The target was a cupin domain-containing protein from Phascolarctobacterium.

Target sequence: MAAAVGMLLVCNVAAAETAELQTVTKAGSNATVQANPKNFTGTAWVTSLFSANSPSKTYAAVVSFTPGARTNWHIHSTGQSLIVTEGFGYTQEWGREIVVLYPGDVVWCPPGVKHWHGASSNTSMSHIAVSEVSDKGVTWLEPVTDRQYPK

Starting minibinder sequence: SDLDEYLRGLDRDESVALLIEVLRELEESGLSPLEQAEQMRVLVRRMGADEPDDLRKAMGVVTQFIYLDADIEQVARALADITVAAVRRRQ

The predicted pose of the binder on its target:
Amino acid sequence: MAAAVGMLLVCNVAAAETAELQTVTKAGSNATVQANPKNFTGTAWVTSLFSANSPSKTYAAVVSFTPGARTNWHIHSTGQSLIVTEGFGYTQEWGREIVVLYPGDVVWCPPGVKHWHGASSNTSMSHIAVSEVSDKGVTWLEPVTDRQYPK
Amino acid sequence: SDLDEYLRGLDRDESVALLIEVLRELEESGLSPLEQAEQMRVLVRRMGADEPDDLRKAMGVVTQFIYLDADIEQVARALADITVAAVRRRQ
Repeated sequence: MAAAVGMLLVCNVAAAETAELQTVTKAGSNATVQANPKNFTGTAWVTSLFSANSPSKTYAAVVSFTPGARTNWHIHSTGQSLIVTEGFGYTQEWGREIVVLYPGDVVWCPPGVKHWHGASSNTSMSHIAVSEVSDKGVTWLEPVTDRQYPK
Repeated sequence: SDLDEYLRGLDRDESVALLIEVLRELEESGLSPLEQAEQMRVLVRRMGADEPDDLRKAMGVVTQFIYLDADIEQVARALADITVAAVRRRQ
């Protein structure tokens, strides 16, 4: 019943037509939710910074990893930028060497590139992730194994 | 409308249950990420998050679900907290 009612409720679309004004989202006001354990090893938390709107297709979030936590291998259809803000971590493009990440470092992962990122084994790590909305979104792949992950 | 009154009358637990069910259906629907986001935009507005600040916060959580693979139960709770609080501010 709820499922059928829910689908009927969201079939209609209304467009917003008023001009948007500048907004300020205060720090700490957006919800923090856990990343899906299916696609992460260890624990990670996601807090939205901004979502796409009518003129802009970009979205951003802060992602915080506990020590040893990391994403599965994955592909962003539109690419992904990462801006490291806290702690130390790693990123790796499939087939290439692991790169150590420090606060202030910026990663650009082009569309279609298989990669992962996460915290070091001894520290947490946080980064801002920036991407564009798309029909294809993100393709999540296999976990980064302990053998692949640096110790 | 009667539907809007029903949706805005849900308590937090009822809102969470509805949102989980809709989010699961959207995952299985074959809709693109953009279509899923638009469906959720319509739903959260009808549940009470229709003021600009409330809608922006809700769509941030929706983006976490669709593009950042956030946990469905935590997403539903965060959305329900937004919609229920929005309705309460109007009472």

All structures and outcomes here were predicted by computation and judged at the binding interface, not measured.

The first candidate carried L3F in binder helix 1, where leucine had no consistent contact with the target. Relative to the starting template, the replacement was predicted to be neutral for binding. Phenylalanine reached target L8, apparently to little effect, and was not kept.

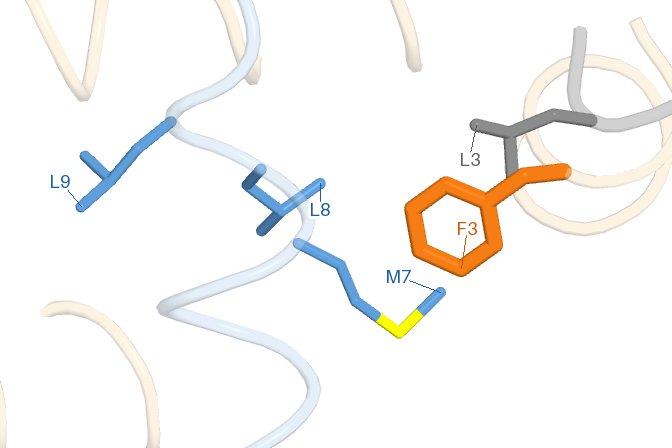
L3F near target M7, L8 and L9, with the old side chain gray, the new one orange and target residues blue. Here and below, any dashes link polar atoms that lie close in one sampled model; the text goes by what most predictions agree on, which may be fewer bonds.

Y67N replaced a helix 4 tyrosine that lay against target Y59, V133 and G137 and hydrogen-bonded to the backbone of S134. This candidate fell far below the template in predicted binding. It could not be placed reliably on the target, probably because asparagine lacked the ring's surface and reach.

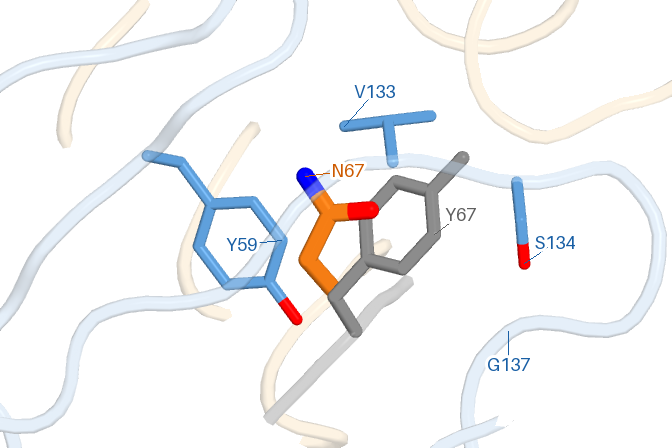
Y67N with target Y59, V133, S134 and G137.

Q74S shortened a helix 5 glutamine that touched target V33 and Q34 and hydrogen-bonded to both the backbone and side chain of Q34. In this binder, the replacement greatly boosted predicted binding, and it entered the template. Serine kept the V33 contact and the backbone bond, while binder D71 settled against target Q34. A small side chain may have allowed a closer fit.

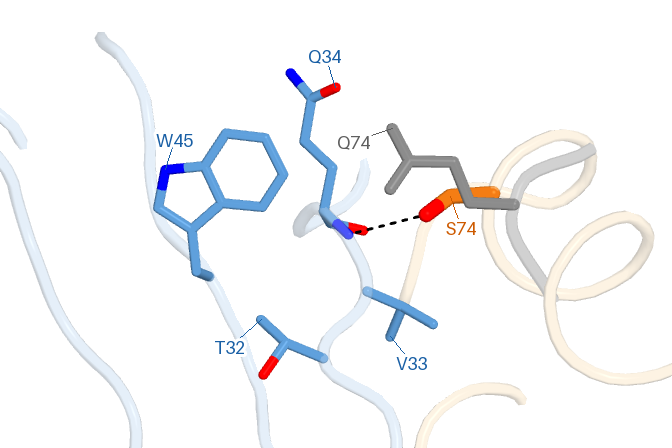
Q74S beside target V33 and Q34.

R46V removed a helix 3 arginine that rested on target L8. Computed affinity was about the same, and the template stood. Valine made no lasting contact, and gains and losses elsewhere may have balanced out.

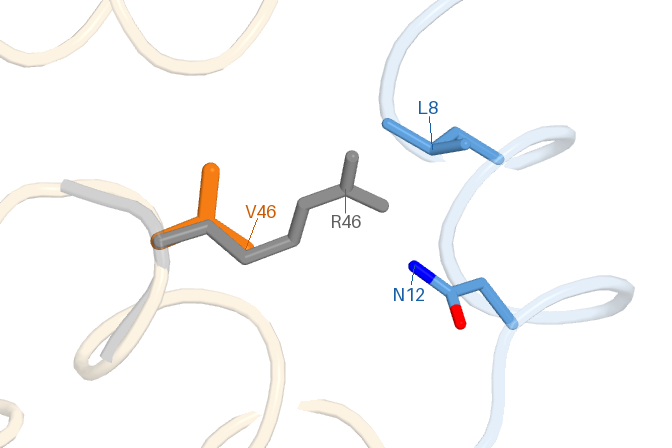
R46V near target L8 and N12.

D69G removed a loop side chain that touched target N36, N39 and W140 and hydrogen-bonded to both asparagines. The replacement was predicted to benefit binding and was carried forward. Glycine kept only the backbone-to-backbone bond with target N36, while binder P33 gained contacts with target K136 and G137. Glycine's flexibility, or relief from partly burying a polar group, may have outweighed the lost bonds.

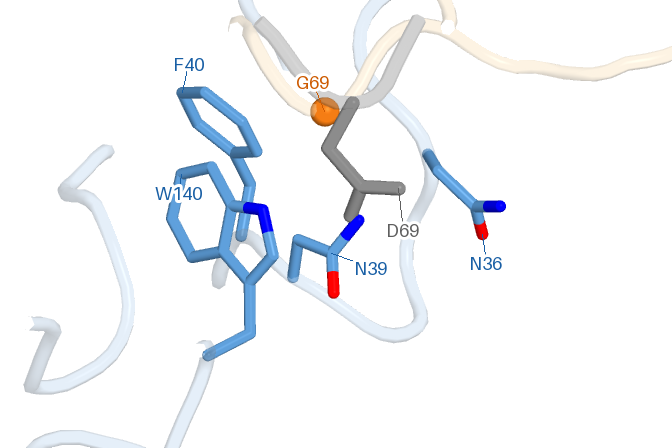
D69G among target N36, N39, F40 and W140.

T63Y and S74M came together, changing a helix 4 threonine that touched target Y59 and the serine beside target V33 and Q34. The candidate greatly underperformed the template in modelled binding. No dependable bound arrangement emerged. Either larger side chain could have crowded the interface, but their effects could not be separated.

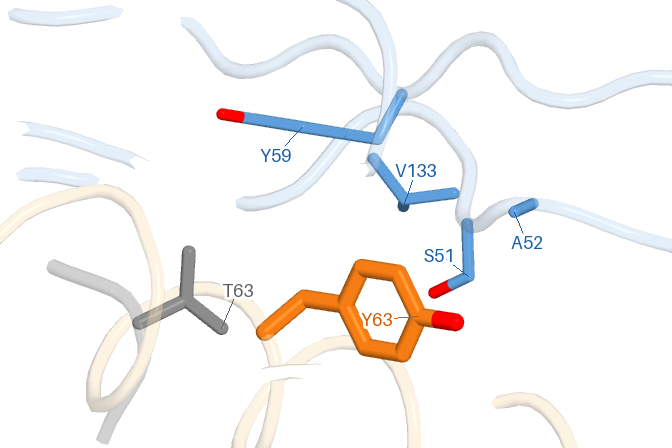
T63Y with target S51, A52, Y59 and V133.

S32M changed a loop serine lying against target D135. It sharply reduced predicted binding. The binder's placement became uncertain, perhaps because a long, nonpolar side chain fitted poorly beside this charged target loop.

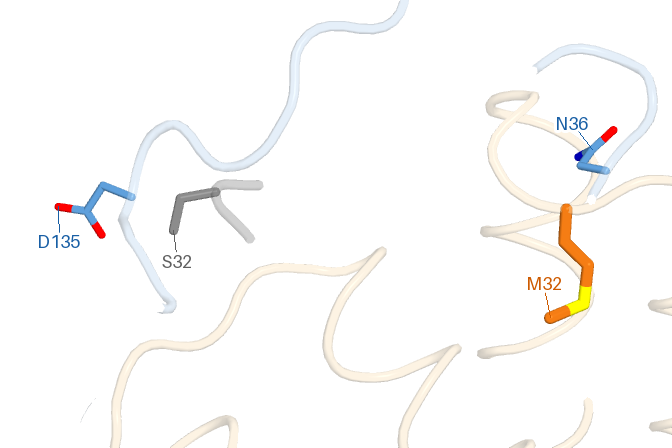
S32M near target N36 and D135, with the variant laid onto the earlier design's pose.

K57R and Y67V altered a helix 4 lysine that grazed target S29 and N30 and the tyrosine that now also reached target V138. Expected affinity dropped steeply, and the model gave no trustworthy complex. Losing the ring was a plausible cause, given Y67N, although arginine might have contributed.

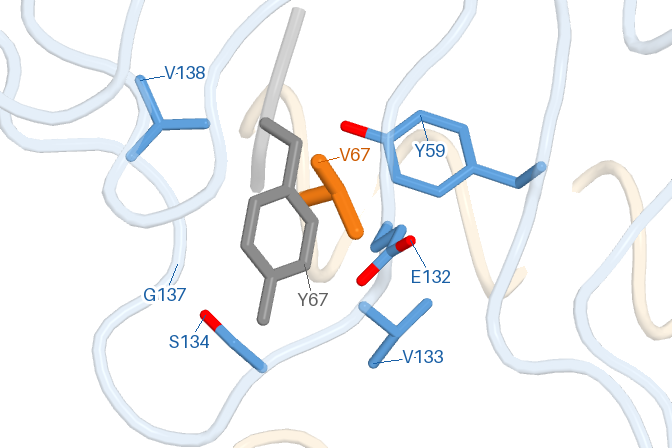
Y67V with target Y59, V133, S134, G137 and V138.

A78L enlarged a helix 5 alanine that only brushed target A31 and V33. It was predicted to be highly detrimental to binding, and no clear binding position was found. The alanine's light contact may have marked a gap too narrow for leucine.

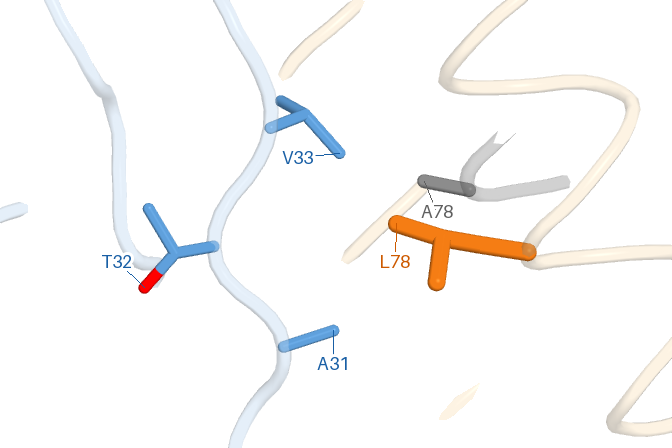
A78L facing target A31, T32 and V33.

K57Y and L68Y replaced the lysine near target S29 and N30 and a loop leucine seated on target V46 and Y59. This candidate trailed the template by a wide margin in predicted binding. Binder Y57 only skimmed the surface, whereas Y68 kept leucine's partners, added target A60, A61 and A129, and hydrogen-bonded to the backbones of the latter two. These richer contacts did not explain the result, though binder P33 and Y67 lost touch with target G137 and V138, respectively, hinting at a shifted fit.

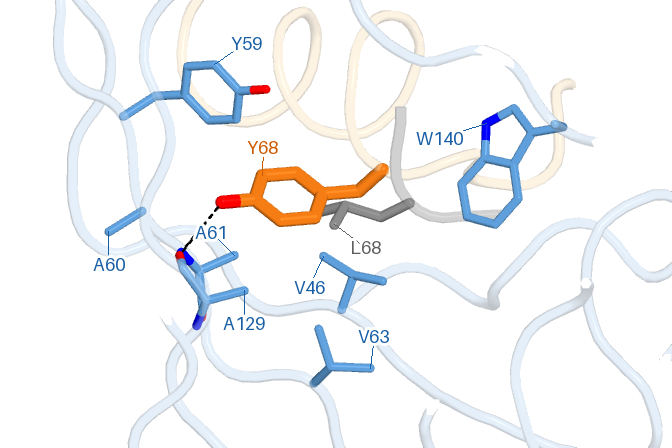
L68Y among target V46, Y59, A60, A61 and A129.

L34E changed a helix 3 leucine that covered target V133, S134 and D135. The replacement reduced modelled binding. Glutamate stayed against S134 but brought its negative charge close to D135, so repulsion and the lost nonpolar contact with V133 probably both counted.

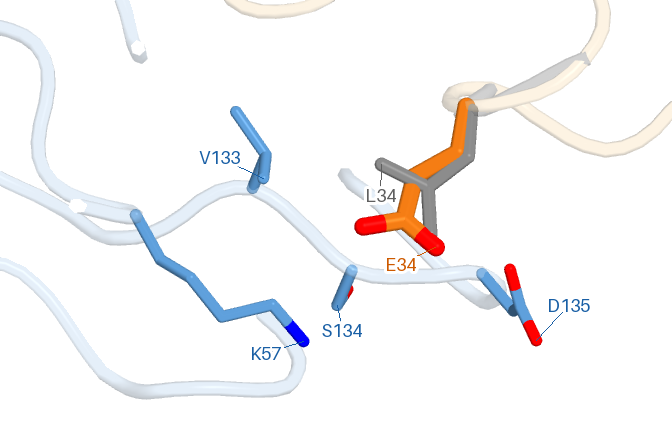
L34E near target V133, S134 and D135, with the old binder laid onto the new pose.

Y67I and L68A shrank neighbouring binder residues that shared target Y59, with the tyrosine also reaching the target's V133 to V138 segment and the leucine its V46. Computed affinity worsened greatly. Isoleucine retained target Y59 and V133 but lost G137, V138 and the bond to S134, while alanine merely grazed target W140. The pair probably hollowed out the centre of the interface, with neither share isolated.

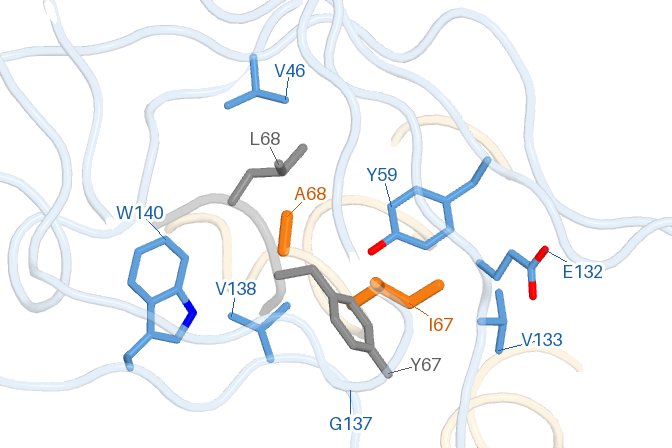
Y67I and L68A with target V46, Y59, V133 and W140.

Q64Y replaced a helix 4 glutamine that contacted target V33, V46, T47 and S48 and hydrogen-bonded to the V46 backbone. Relative to the template, it was expected to harm binding severely. The complex could not be modelled with confidence, suggesting too little room for a rigid ring against this strand.

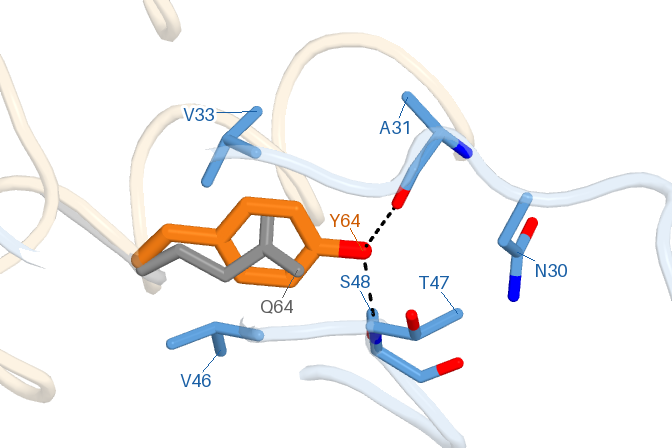
Q64Y against target V33, V46, T47 and S48.

G69N added a side chain where glycine had made only a backbone bond with target N36. The candidate underperformed the template in predicted binding. Asparagine kept that bond, hydrogen-bonded to target N39 and touched W140, but binder Q64 lost its bond to target V46 and binder L68 left target Y59. As with aspartate, local contacts seemed to come at the expense of the wider fit.

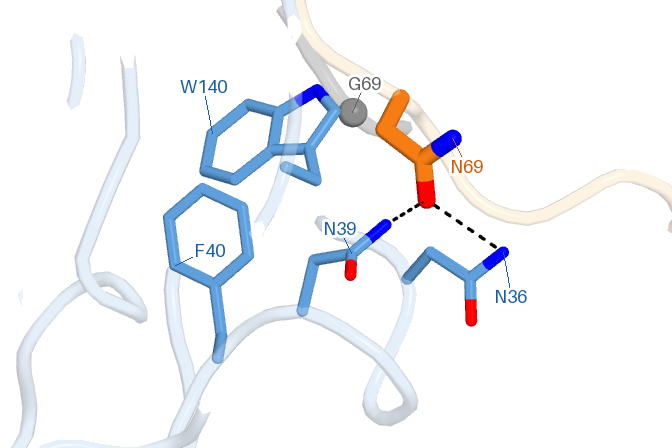
G69N among target N36, N39, F40 and W140.

Q64A and D71E changed the glutamine against target V46 and a loop aspartate that touched target N36 and shared a backbone bond with Q34. Together they boosted predicted binding, and both joined the template. Alanine touched only V46, glutamate preserved aspartate's contacts, and binder A70 and L18 reached target V33 and V5, respectively. Less bulk at position 64 may have eased the fit, but neither replacement was tested alone.

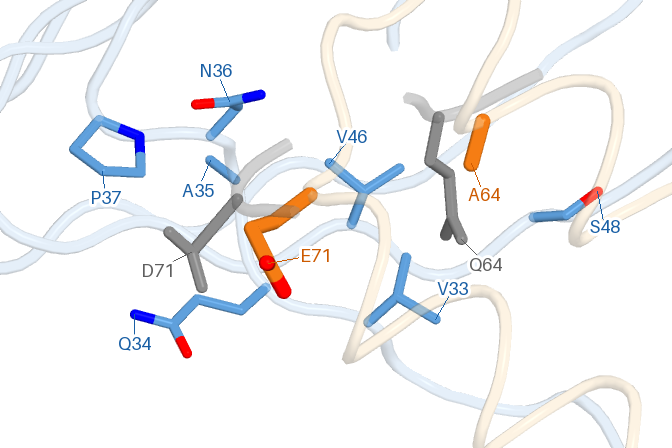
Q64A and D71E with target V33, Q34, N36, V46 and S48.

V22I enlarged a helix 2 valine that touched target V5. Predicted affinity was essentially maintained, and the template kept valine. Isoleucine had no stable partner and binder L18 also lost target V5, suggesting that this patch contributed little.

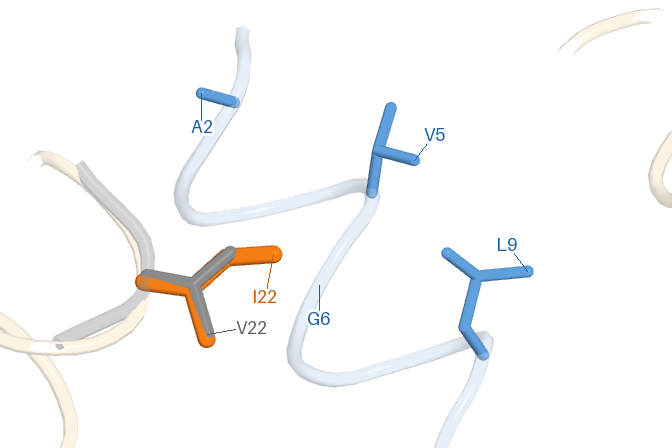
V22I near target A2, V5, G6 and L9.

Y6F and E25K changed a helix 1 tyrosine that scarcely reached target M1 and a helix 2 glutamate without a regular target partner. The pair was predicted to be neutral for binding and was not adopted. Neither new residue engaged the target consistently, which probably explained why even a charge reversal was tolerated.

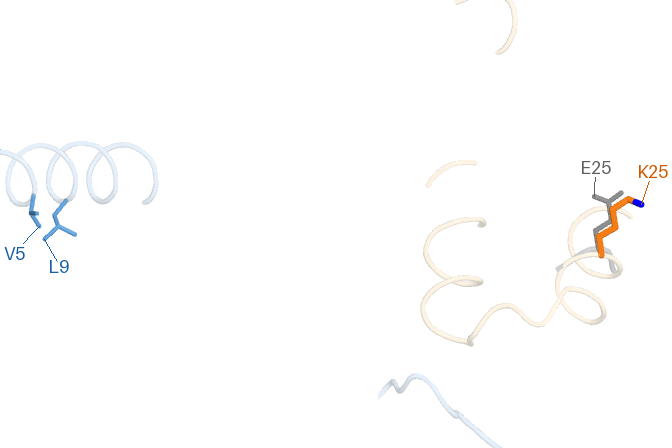
E25K near target V5 and L9.

The best design overall carried Q64A, D69G, D71E and Q74S. It had a confidently modelled interface and far better predicted binding than the start.

Its sequence was: SDLDEYLRGLDRDESVALLIEVLRELEESGLSPLEQAEQMRVLVRRMGADEPDDLRKAMGVVTAFIYLGAEIESVARALADITVAAVRRRQ

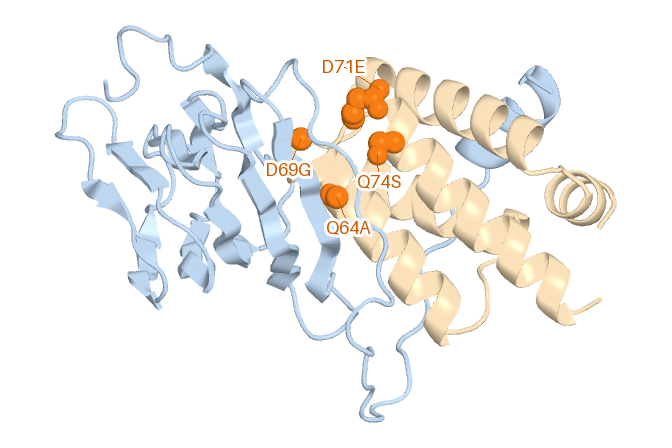
The whole final complex, with the target pale blue, the binder pale orange and side chains that differ from the start as orange spheres.

Against this target, the predictions favored an interface centred on binder Y67 and L68: a tyrosine spanning target Y59, V133, G137 and V138 while bonding to the S134 backbone, and a leucine covering target V46 and Y59. Alongside them, they favored a small serine at binder position 32 and a nonpolar leucine at 34, facing the target's D135 loop. Along target V33 to N36, they favored hydrogen bonds to the backbone, made by binder G69, E71 and S74, with little side-chain bulk at 69 and 74. Alanine at binder position 64 and glutamate at 71 were supported only as a pair.

The predictions disfavored losing the ring at binder position 67, putting a negative charge at 34, using aspartate or asparagine at 69, and adding bulk at 32, 64 or 78. Enlarging T63 or resizing L68 also fared badly, though only alongside other replacements. Changes near the target's N-terminal helix mattered little, and throughout, a close overall fit appeared to count for more than extra contacts.